Designing a nanobody against an Asp23/Gls24 family protein

The target is an Asp23/Gls24 family envelope stress response protein from Nocardiopsaceae, or possibly one domain of it.

Target sequence: MAAADGDPGEVARRLVREAERFPDVVELSSGGFGTLTTPVPGGRVLGVAVRDDSVEVGVVVRFGRPLPEIAAELRRGLTPVAGGRTVHVSVEDVVAGLRDGARTGG

Its binding site spans a loop from F63 to P66, a helix bearing L67, P68, E69, A71 and R75, and a mostly extended stretch from H88 to V94. Much of this surface is hydrophobic, with charged residues around it. The binder is a 117-residue nanobody, numbered sequentially along its chain rather than by an antibody scheme.

Starting nanobody: QVQLQESGGGLVQPGGSLRLSCAASGSITSKNYVGWYRQAPGKQREPVAISLSPSRTLYAEPVKGRFTISRDNAQNKVYLQMNSLKPEDTAVYYCWLLGRNGEDYSWGQGTQVTVSS

The predicted pose of the binder on its target:
């Protein structure tokens, strides 16, 4: 069962790629303490912390659908690529796709 | 798990106002996201407003300037003040909450708002 759970870096990269496919996700986020990362040769994969039996995925999402729905859909969509780990999703920020209060951009 | 109960819906004439309340069975803290969405018959759900924190809010374009989301954390309530109501605001309004780590979440059961002359 070589790479059944995969090395943490490979798992983290797959999780990032799958998370980025969600229209609601603007980007991955390392969290307020910068701890949602996975070390790899030459650097870190940002936005995912891979643990023995769980992963935590930090995201910035665009304003639109209710956040609980987005979080639940991410958990379900990421579970197949989590290597048997429980997926935890942290919504780190929400940005306007069009406007944030009185301003555009983001 | 926090449970949410909306109230304050009803029938109102165009140009009128309503205040929706969403009572939470547990604590609402500054680290909770809370918001409202709505759905009219035969239409897709659409966002209304989100309170990201006590000082940050986002509004959907059709309601900007007319609706205000607010919180009362001491009473575990979220409000939606709806002014200058229009027939197109007719919908069932739902509140929702997402807790600190994206894990604790709840949905309300909805309250009907009807704007008709």
């Amino acid at each position: 069962m070589a790479a059944a759970d995969g090395d943490p870096g490979e798992v983290a990269r797959r999780l990032v790629r799958e998370a980025e496919r969600f229209p609601d996700v603007v980007e991955l986020s390392s969290g307020g303490f910068g701890t949602l990362t996975t070390p790899v040769p030459g650097g870190r994969v940002l936005g995912v912390a891979v643990r023995d039996d769980s992963v935590e995925v930090g995201v910035v999402v665009r304003f639109g659908r209710p956040l609980p729905e987005i979080a639940a859909e991410l958990r379900r969509g990421l579970t197949p690529v989590a290597g048997g780990r429980t997926v935890h999703v942290s919504v780190e920020d929400v940005v306007a796709g069009l406007r944030d209060g009185a301003r555009t951009g983001g | 798990q926090v449970q949410l109960q909306e109230s304050g819906g009803g029938l109102v004439q165009p140009g009128g106002s309503l205040r929706l309340s969403c009572a939470a069975s547990g604590s609402i803290t500054s680290k909770n996201y809370v918001g409202w969405y709505r759905q009219a018959p035969g239409k897709q759900r659409e966002p209304v407003a989100i309170s990201l924190s006590p000082s940050r809010t986002l509004y959907a374009e059709p309601v900007k300037g007319r609706f205000t989301i607010s919180r009362d954390n001491a009473q575990n309530k979220v409000y939606l003040q709806m002014n200058s109501l229009k027939p197109e605001d007719t919908a069932v309004y739902y509140c929702w909450l997402l807790g600190r780590n994206g894990e604790d979440y709840s949905w309300g059961q909805g309250t009907q708002v009807t704007v008709s002359s």

All structures and changes in binding described here are computed, not measured. Each design makes one or more swaps in the nanobody and is compared with the current lead, the best design so far, which at first is the starting sequence.

Following R56->Y in CDR2 with L97->F and L98->Y in CDR3, the complex is predicted to be less stable. Position 56 trades a salt bridge with the target's D93 for a hydrogen bond to the target's V94 backbone. Y98 reaches the target's A71 but leaves P68, and F97 makes no lasting contact. The nanobody's R45 also loses its salt bridge with the target's E69. The lost charge pairs may be responsible, though no swap is isolated.

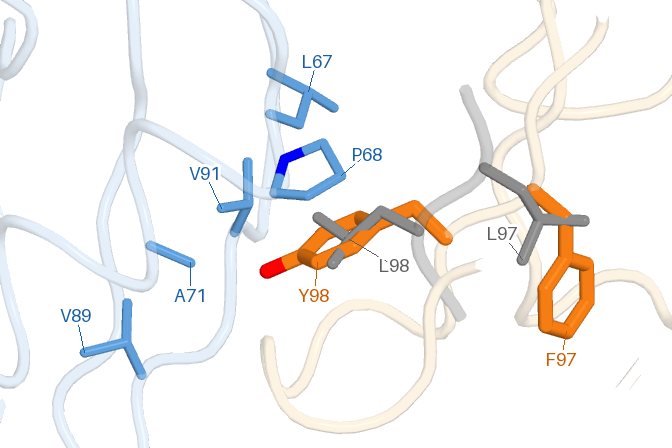
L98->Y and L97->F near the target's L67, P68, A71 and V91, with old side chains gray, new ones orange and target residues blue. These views use one predicted model apiece and draw its polar contacts as dashes; the text follows the consensus of the predictions, so the two can differ.

The variant with N101->E, G102->R and Y105->L, all in CDR3, is modelled as a roughly equivalent binder. Neither new charged residue engages the target, and the backbone hydrogen bond from position 102 to the target's R75 disappears. L105 rests on the target's P68 as tyrosine did, suggesting that this contact does not require a ring.

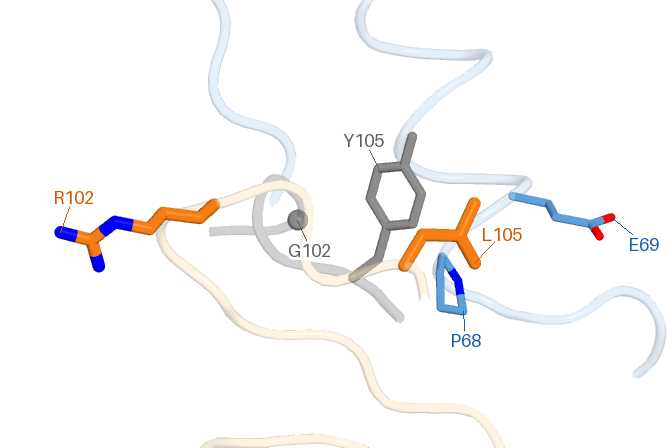
Y105->L and G102->R with the target's P68 and E69, the old binder overlaid on the new pose.

With R56->M alone, the predicted grip on the target is looser than before. Methionine is long and flexible like arginine but uncharged, and it replaces the salt bridge to the target's D93 with no lasting contact. We can infer that the charge pair contributes to this interface.

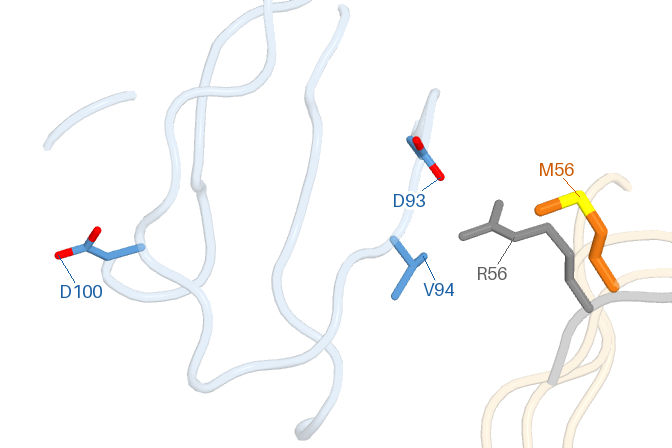
R56->M beside the target's D93, V94 and D100.

Following R56->P, N101->H and Y105->W, the modelled complex is far less stable. The salt bridge to the target's D93 is gone, and the nanobody's L52 and L98 lose touch with the target's V94 and P68, respectively. H101 only grazes the target, while W105 stays on the target's P68. New polar contacts elsewhere do not compensate. Proline may distort CDR2 as well as removing its charge, but the three swaps cannot be separated.

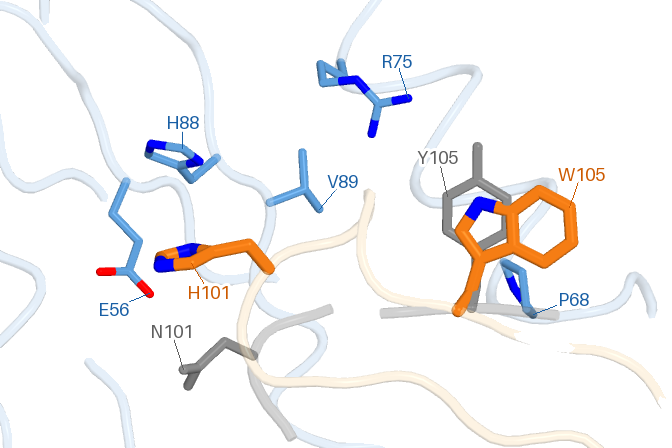
N101->H and Y105->W near the target's E56, P68, R75, H88 and V89.

The L52->F variant, set against the current lead, is a weaker predicted binder. Both side chains at this CDR2 position lie against the target's V94, so the contacts do not explain the loss. A rigid ring may simply fit less well than leucine.

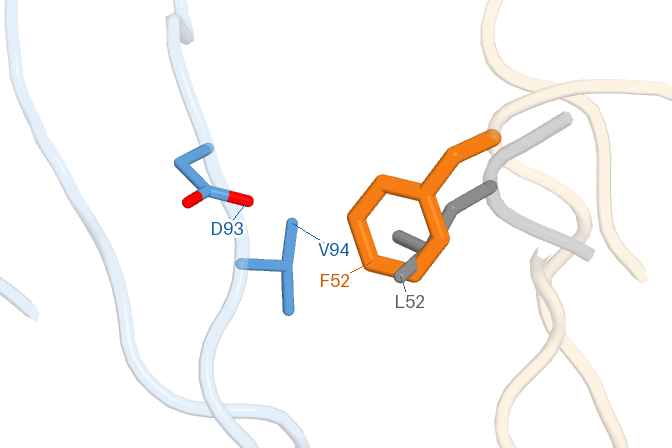
L52->F beside the target's D93 and V94.

The I50->W variant's computed grip is looser than before. Isoleucine at this CDR2 position touches the target's F63 and L67, and tryptophan adds G64, R65 and V94. Touching more residues need not mean fitting better, and the large ring may crowd the target's loop.

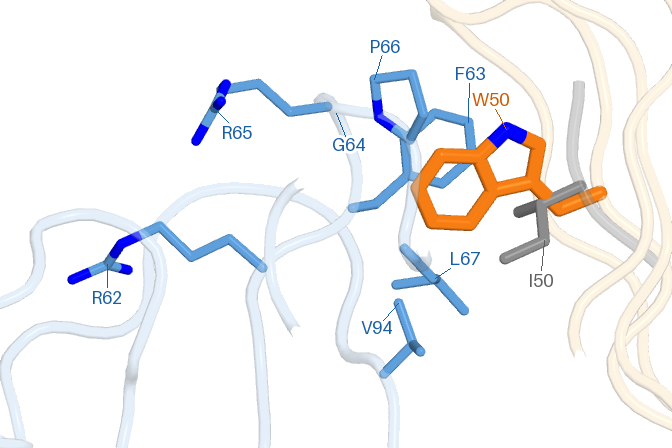
I50->W among the target's F63, G64, R65, L67 and V94.

Following P54->A, R56->K and L98->F, the complex is predicted to be about equally stable. Position 54, in CDR2, stays off the target. Lysine preserves the salt bridge to the target's D93, and F98 keeps leucine's contacts with the target's L67, P68 and V91. Conserving charge at one site and hydrophobicity at the other plausibly explains the tolerance.

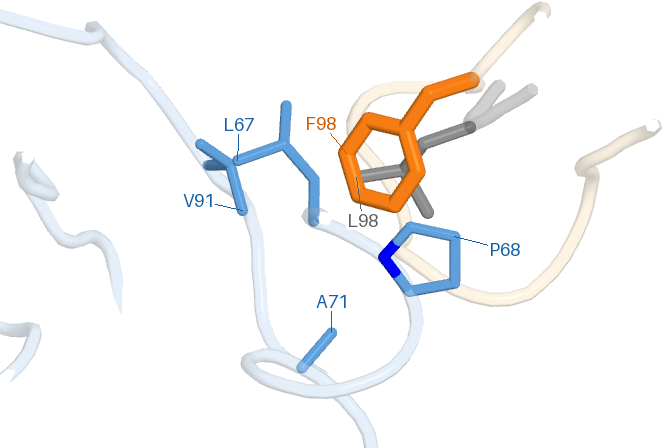
L98->F against the target's L67, P68, A71 and V91.

The design combining Y33->R, I50->L and L52->E is computed to be a weaker binder. R33, in CDR1, retains tyrosine's contacts with the target's L67 and V91, including the hydrogen bond to the V91 backbone. L50 shifts from the target's L67 to V94. E52 brings a negative charge close to the target's D93, and that repulsion is a likely, though unisolated, cause.

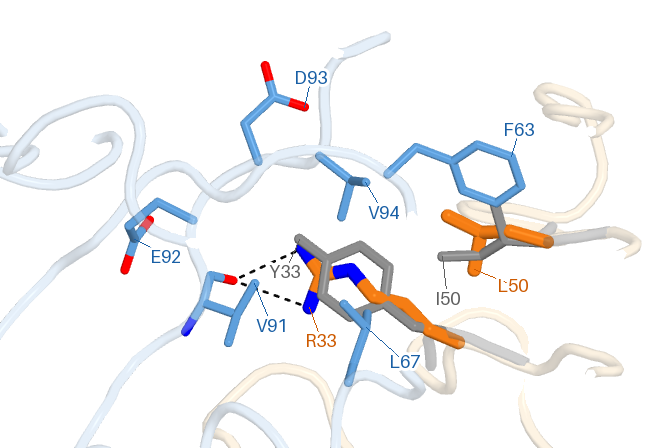
Y33->R and I50->L near the target's F63, L67, V91 and V94.

With W96->Y in CDR3, the expected grip is looser than before. Both rings meet the target's P66, L67 and P68, so the contacts offer no clear reason. Tryptophan's broader face may cover this nonpolar patch more fully.

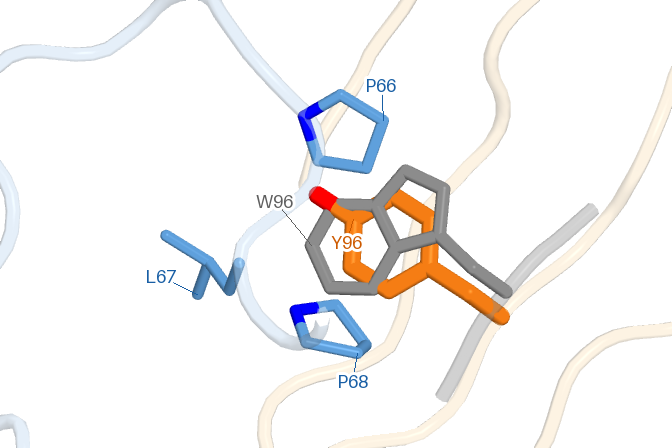
W96->Y against the target's P66, L67 and P68.

Following N101->D, the modelled complex is about as stable as before. Asparagine only brushes the target's V89, and aspartate brushes V89 and S90. The added charge finds no partner, which fits the lack of effect.

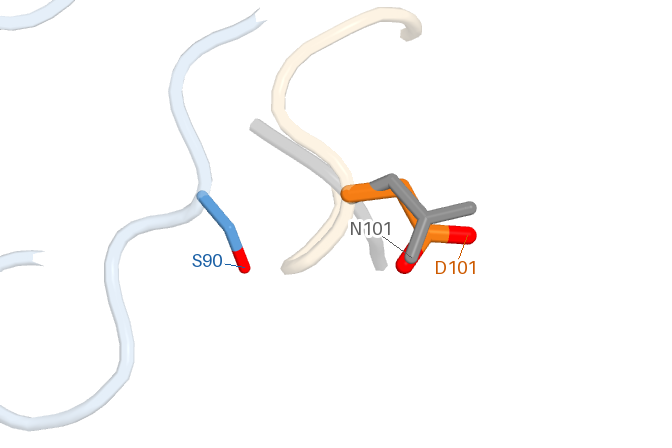
N101->D near the target's S90.

The variant with Y33->V, R56->N and G102->E is a weaker predicted binder than the current lead. Valine is too short to reproduce tyrosine's packing and hydrogen bond at the target's V91, and N56 gives up the salt bridge to the target's D93. E102 leaves the target's R75 for H88 and V89, apparently too little to offset those losses.

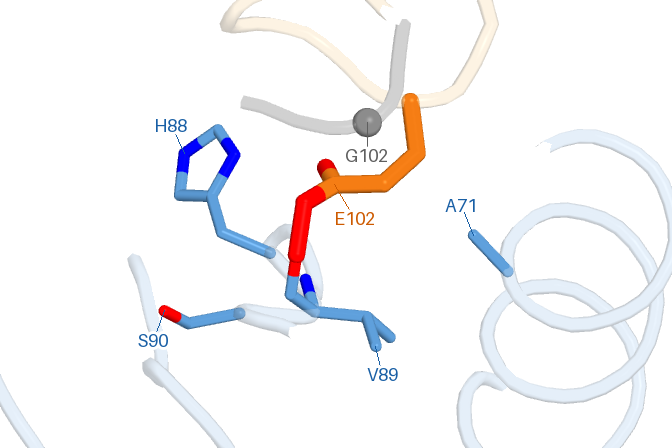
G102->E near the target's A71, H88, V89 and S90, the old binder overlaid on the new pose.

The N101->Q variant's modelled grip is essentially no tighter or looser than before. Glutamine loses the faint contact with the target's V89, and the nanobody's G102 loses its hydrogen bond to the target's R75. Neither seems decisive in this pose.

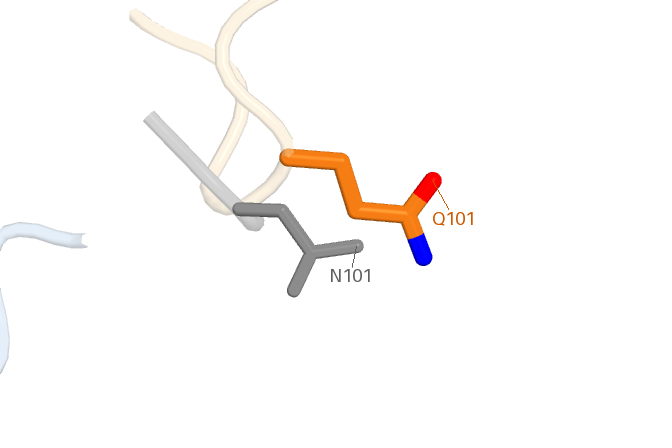
N101->Q, with no target residue close enough to draw.

Following L58->P in CDR2, the computed complex is about equally stable. Leucine touches the target's F63, V94 and V95, and proline keeps the first two. The pose shifts, bringing the nanobody's L52 against the target's D93 and its N101 against the target's H88, which may balance the loss.

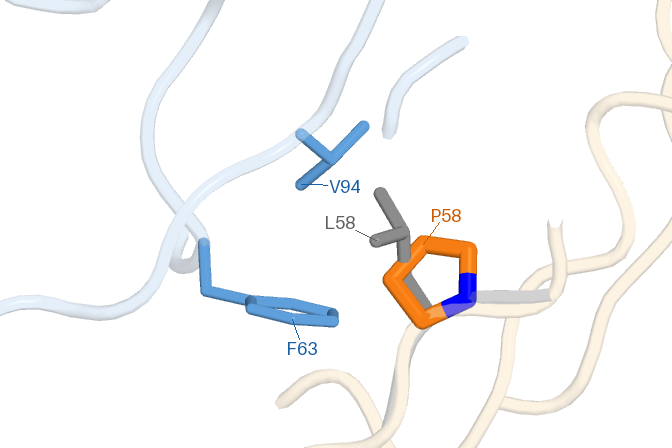
L58->P beside the target's F63 and V94, the old binder overlaid on the new pose.

The design with L58->H, N101->D and Y105->L is predicted to be a weaker binder. H58 keeps the target's F63 and V94 and hydrogen-bonds to the V94 backbone, but leaves V95. D101 skims the target's H88, and L105 stays on the target's P68. Those last two swaps appear in earlier neutral designs, so a polar histidine on a hydrophobic patch is a suspect, although the combination could be responsible.

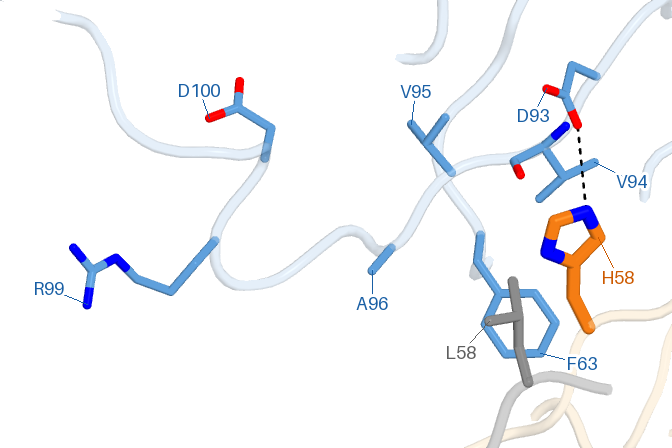
L58->H near the target's F63, D93, V94 and V95.

With L58->Y, the predicted grip is tighter than before. Tyrosine also leaves the target's V95, but its ring covers F63 and V94 while it gains a hydrogen bond to D93. A nonpolar ring with a polar tip seems well matched to a hydrophobic patch with an acidic edge. The nanobody's Y37 and R56 also gain hydrogen bonds to the target's backbone, at G64 and E92 respectively. This design becomes the current lead.

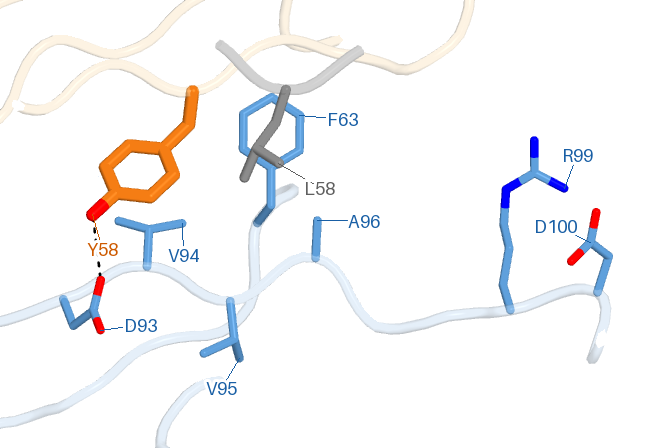
L58->Y near the target's F63, D93, V94 and V95.

Following N101->S, the modelled complex is about equally stable. In the current lead, N101 lies against the target's H88 and forms a backbone-to-backbone hydrogen bond with V89. Serine does both, as we might expect when the bond needs no particular side chain. The lead keeps asparagine.

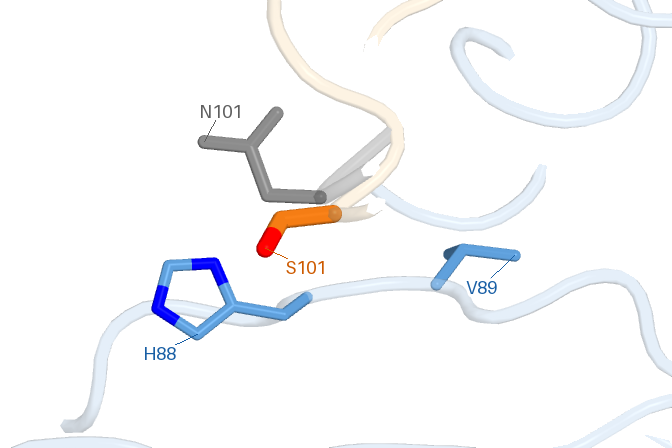
N101->S beside the target's H88 and V89.

The E103->A variant, set against the current lead, is a stronger predicted binder. Both residues at this CDR3 position rest against the target's R75, and the glutamate forms no salt bridge with it in the lead. The contacts leave the gain unexplained, though alanine may avoid the cost of partly burying an unpaired charge. This swap joins Y58 in the current lead.

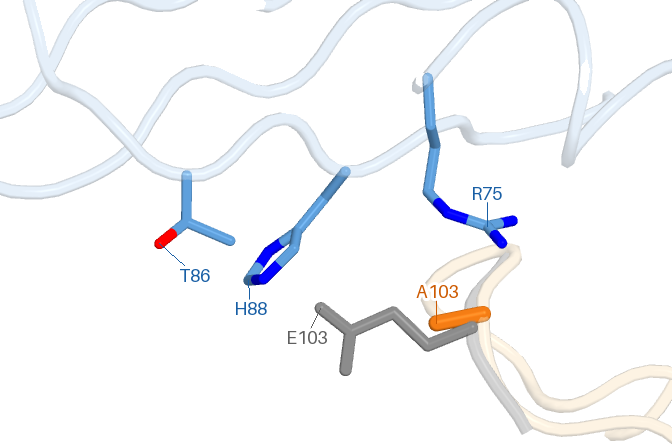
E103->A near the target's R75, T86 and H88.

The S55->D variant's computed grip is about the same as before. Neither residue at this CDR2 position holds a contact with the target, and the nanobody's Y37 slipping off the target's R65 has little apparent effect. The lead keeps serine.

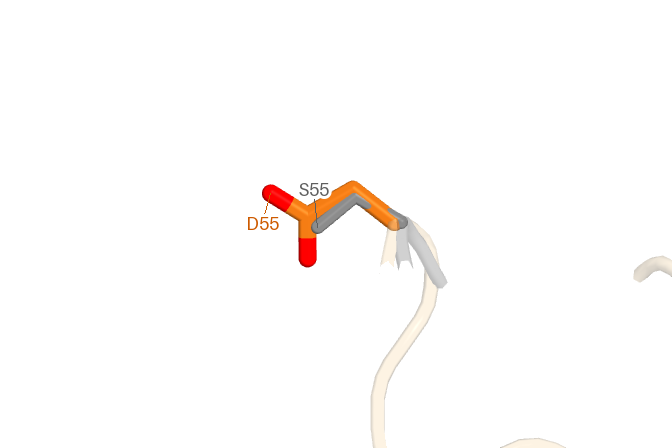
S55->D, with no target residue near enough to show.

Following T29->S in CDR1 with G99->T and R100->G in CDR3, the complex is predicted to be more stable. Positions 29 and 99 stay off the target, and G100 only grazes the target's V89 and S90. The nanobody's Y33 and A103 even lose their contacts with the target's L67 and R75, respectively. The contacts do not explain the gain; CDR3 may adopt its bound shape more easily, but no single swap can be credited. All three are carried forward.

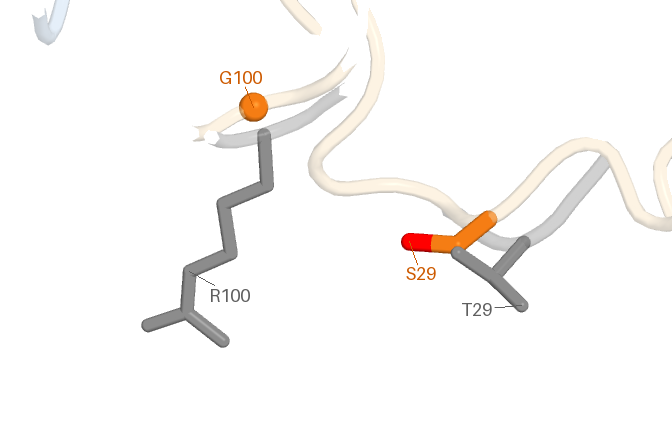
R100->G and T29->S, with no target residue close enough to draw.

This design is the best overall, carrying T29->S, L58->Y, G99->T, R100->G and E103->A. Its predicted binding is far better than the starting nanobody's, and its interface is modelled with confidence.

Final nanobody: QVQLQESGGGLVQPGGSLRLSCAASGSISSKNYVGWYRQAPGKQREPVAISLSPSRTYYAEPVKGRFTISRDNAQNKVYLQMNSLKPEDTAVYYCWLLTGNGADYSWGQGTQVTVSS

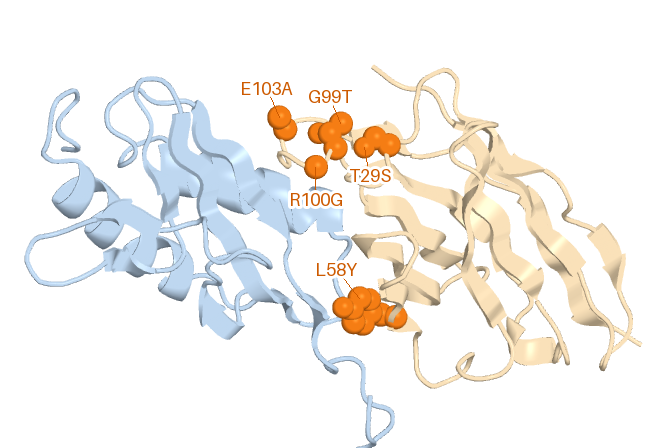
The whole final complex, with the target pale blue, the binder pale orange and side chains that differ from the start as orange spheres.

The predictions favor a binder that covers two neighboring hydrophobic patches. Over the target's P66, L67 and P68, the nanobody supplies W96, L98, Y105 and the framework residues Y37 and W107, with tryptophan preferred to tyrosine at 96. Over the target's F63 and V94, they favor medium aliphatic side chains at nanobody positions 50 and 52, and a tyrosine at 58 that can also hydrogen-bond to the target's D93.

Polar contacts surround these patches. The nanobody's Y33 bonds to the target's V91 backbone, its R45 pairs with the target's E69, and its residues 101 and 102 bond backbone to backbone with the target's V89. The predictions favor a positive residue at nanobody position 56, although in the final model this arginine bonds to the target's E92 backbone rather than pairing with D93. They prefer alanine to glutamate at 103 and tolerate several polar side chains at 101. What they argue against is a large ring at 50 or 52, loss of the charge at 56 and, more tentatively, an acidic residue placed beside the target's D93.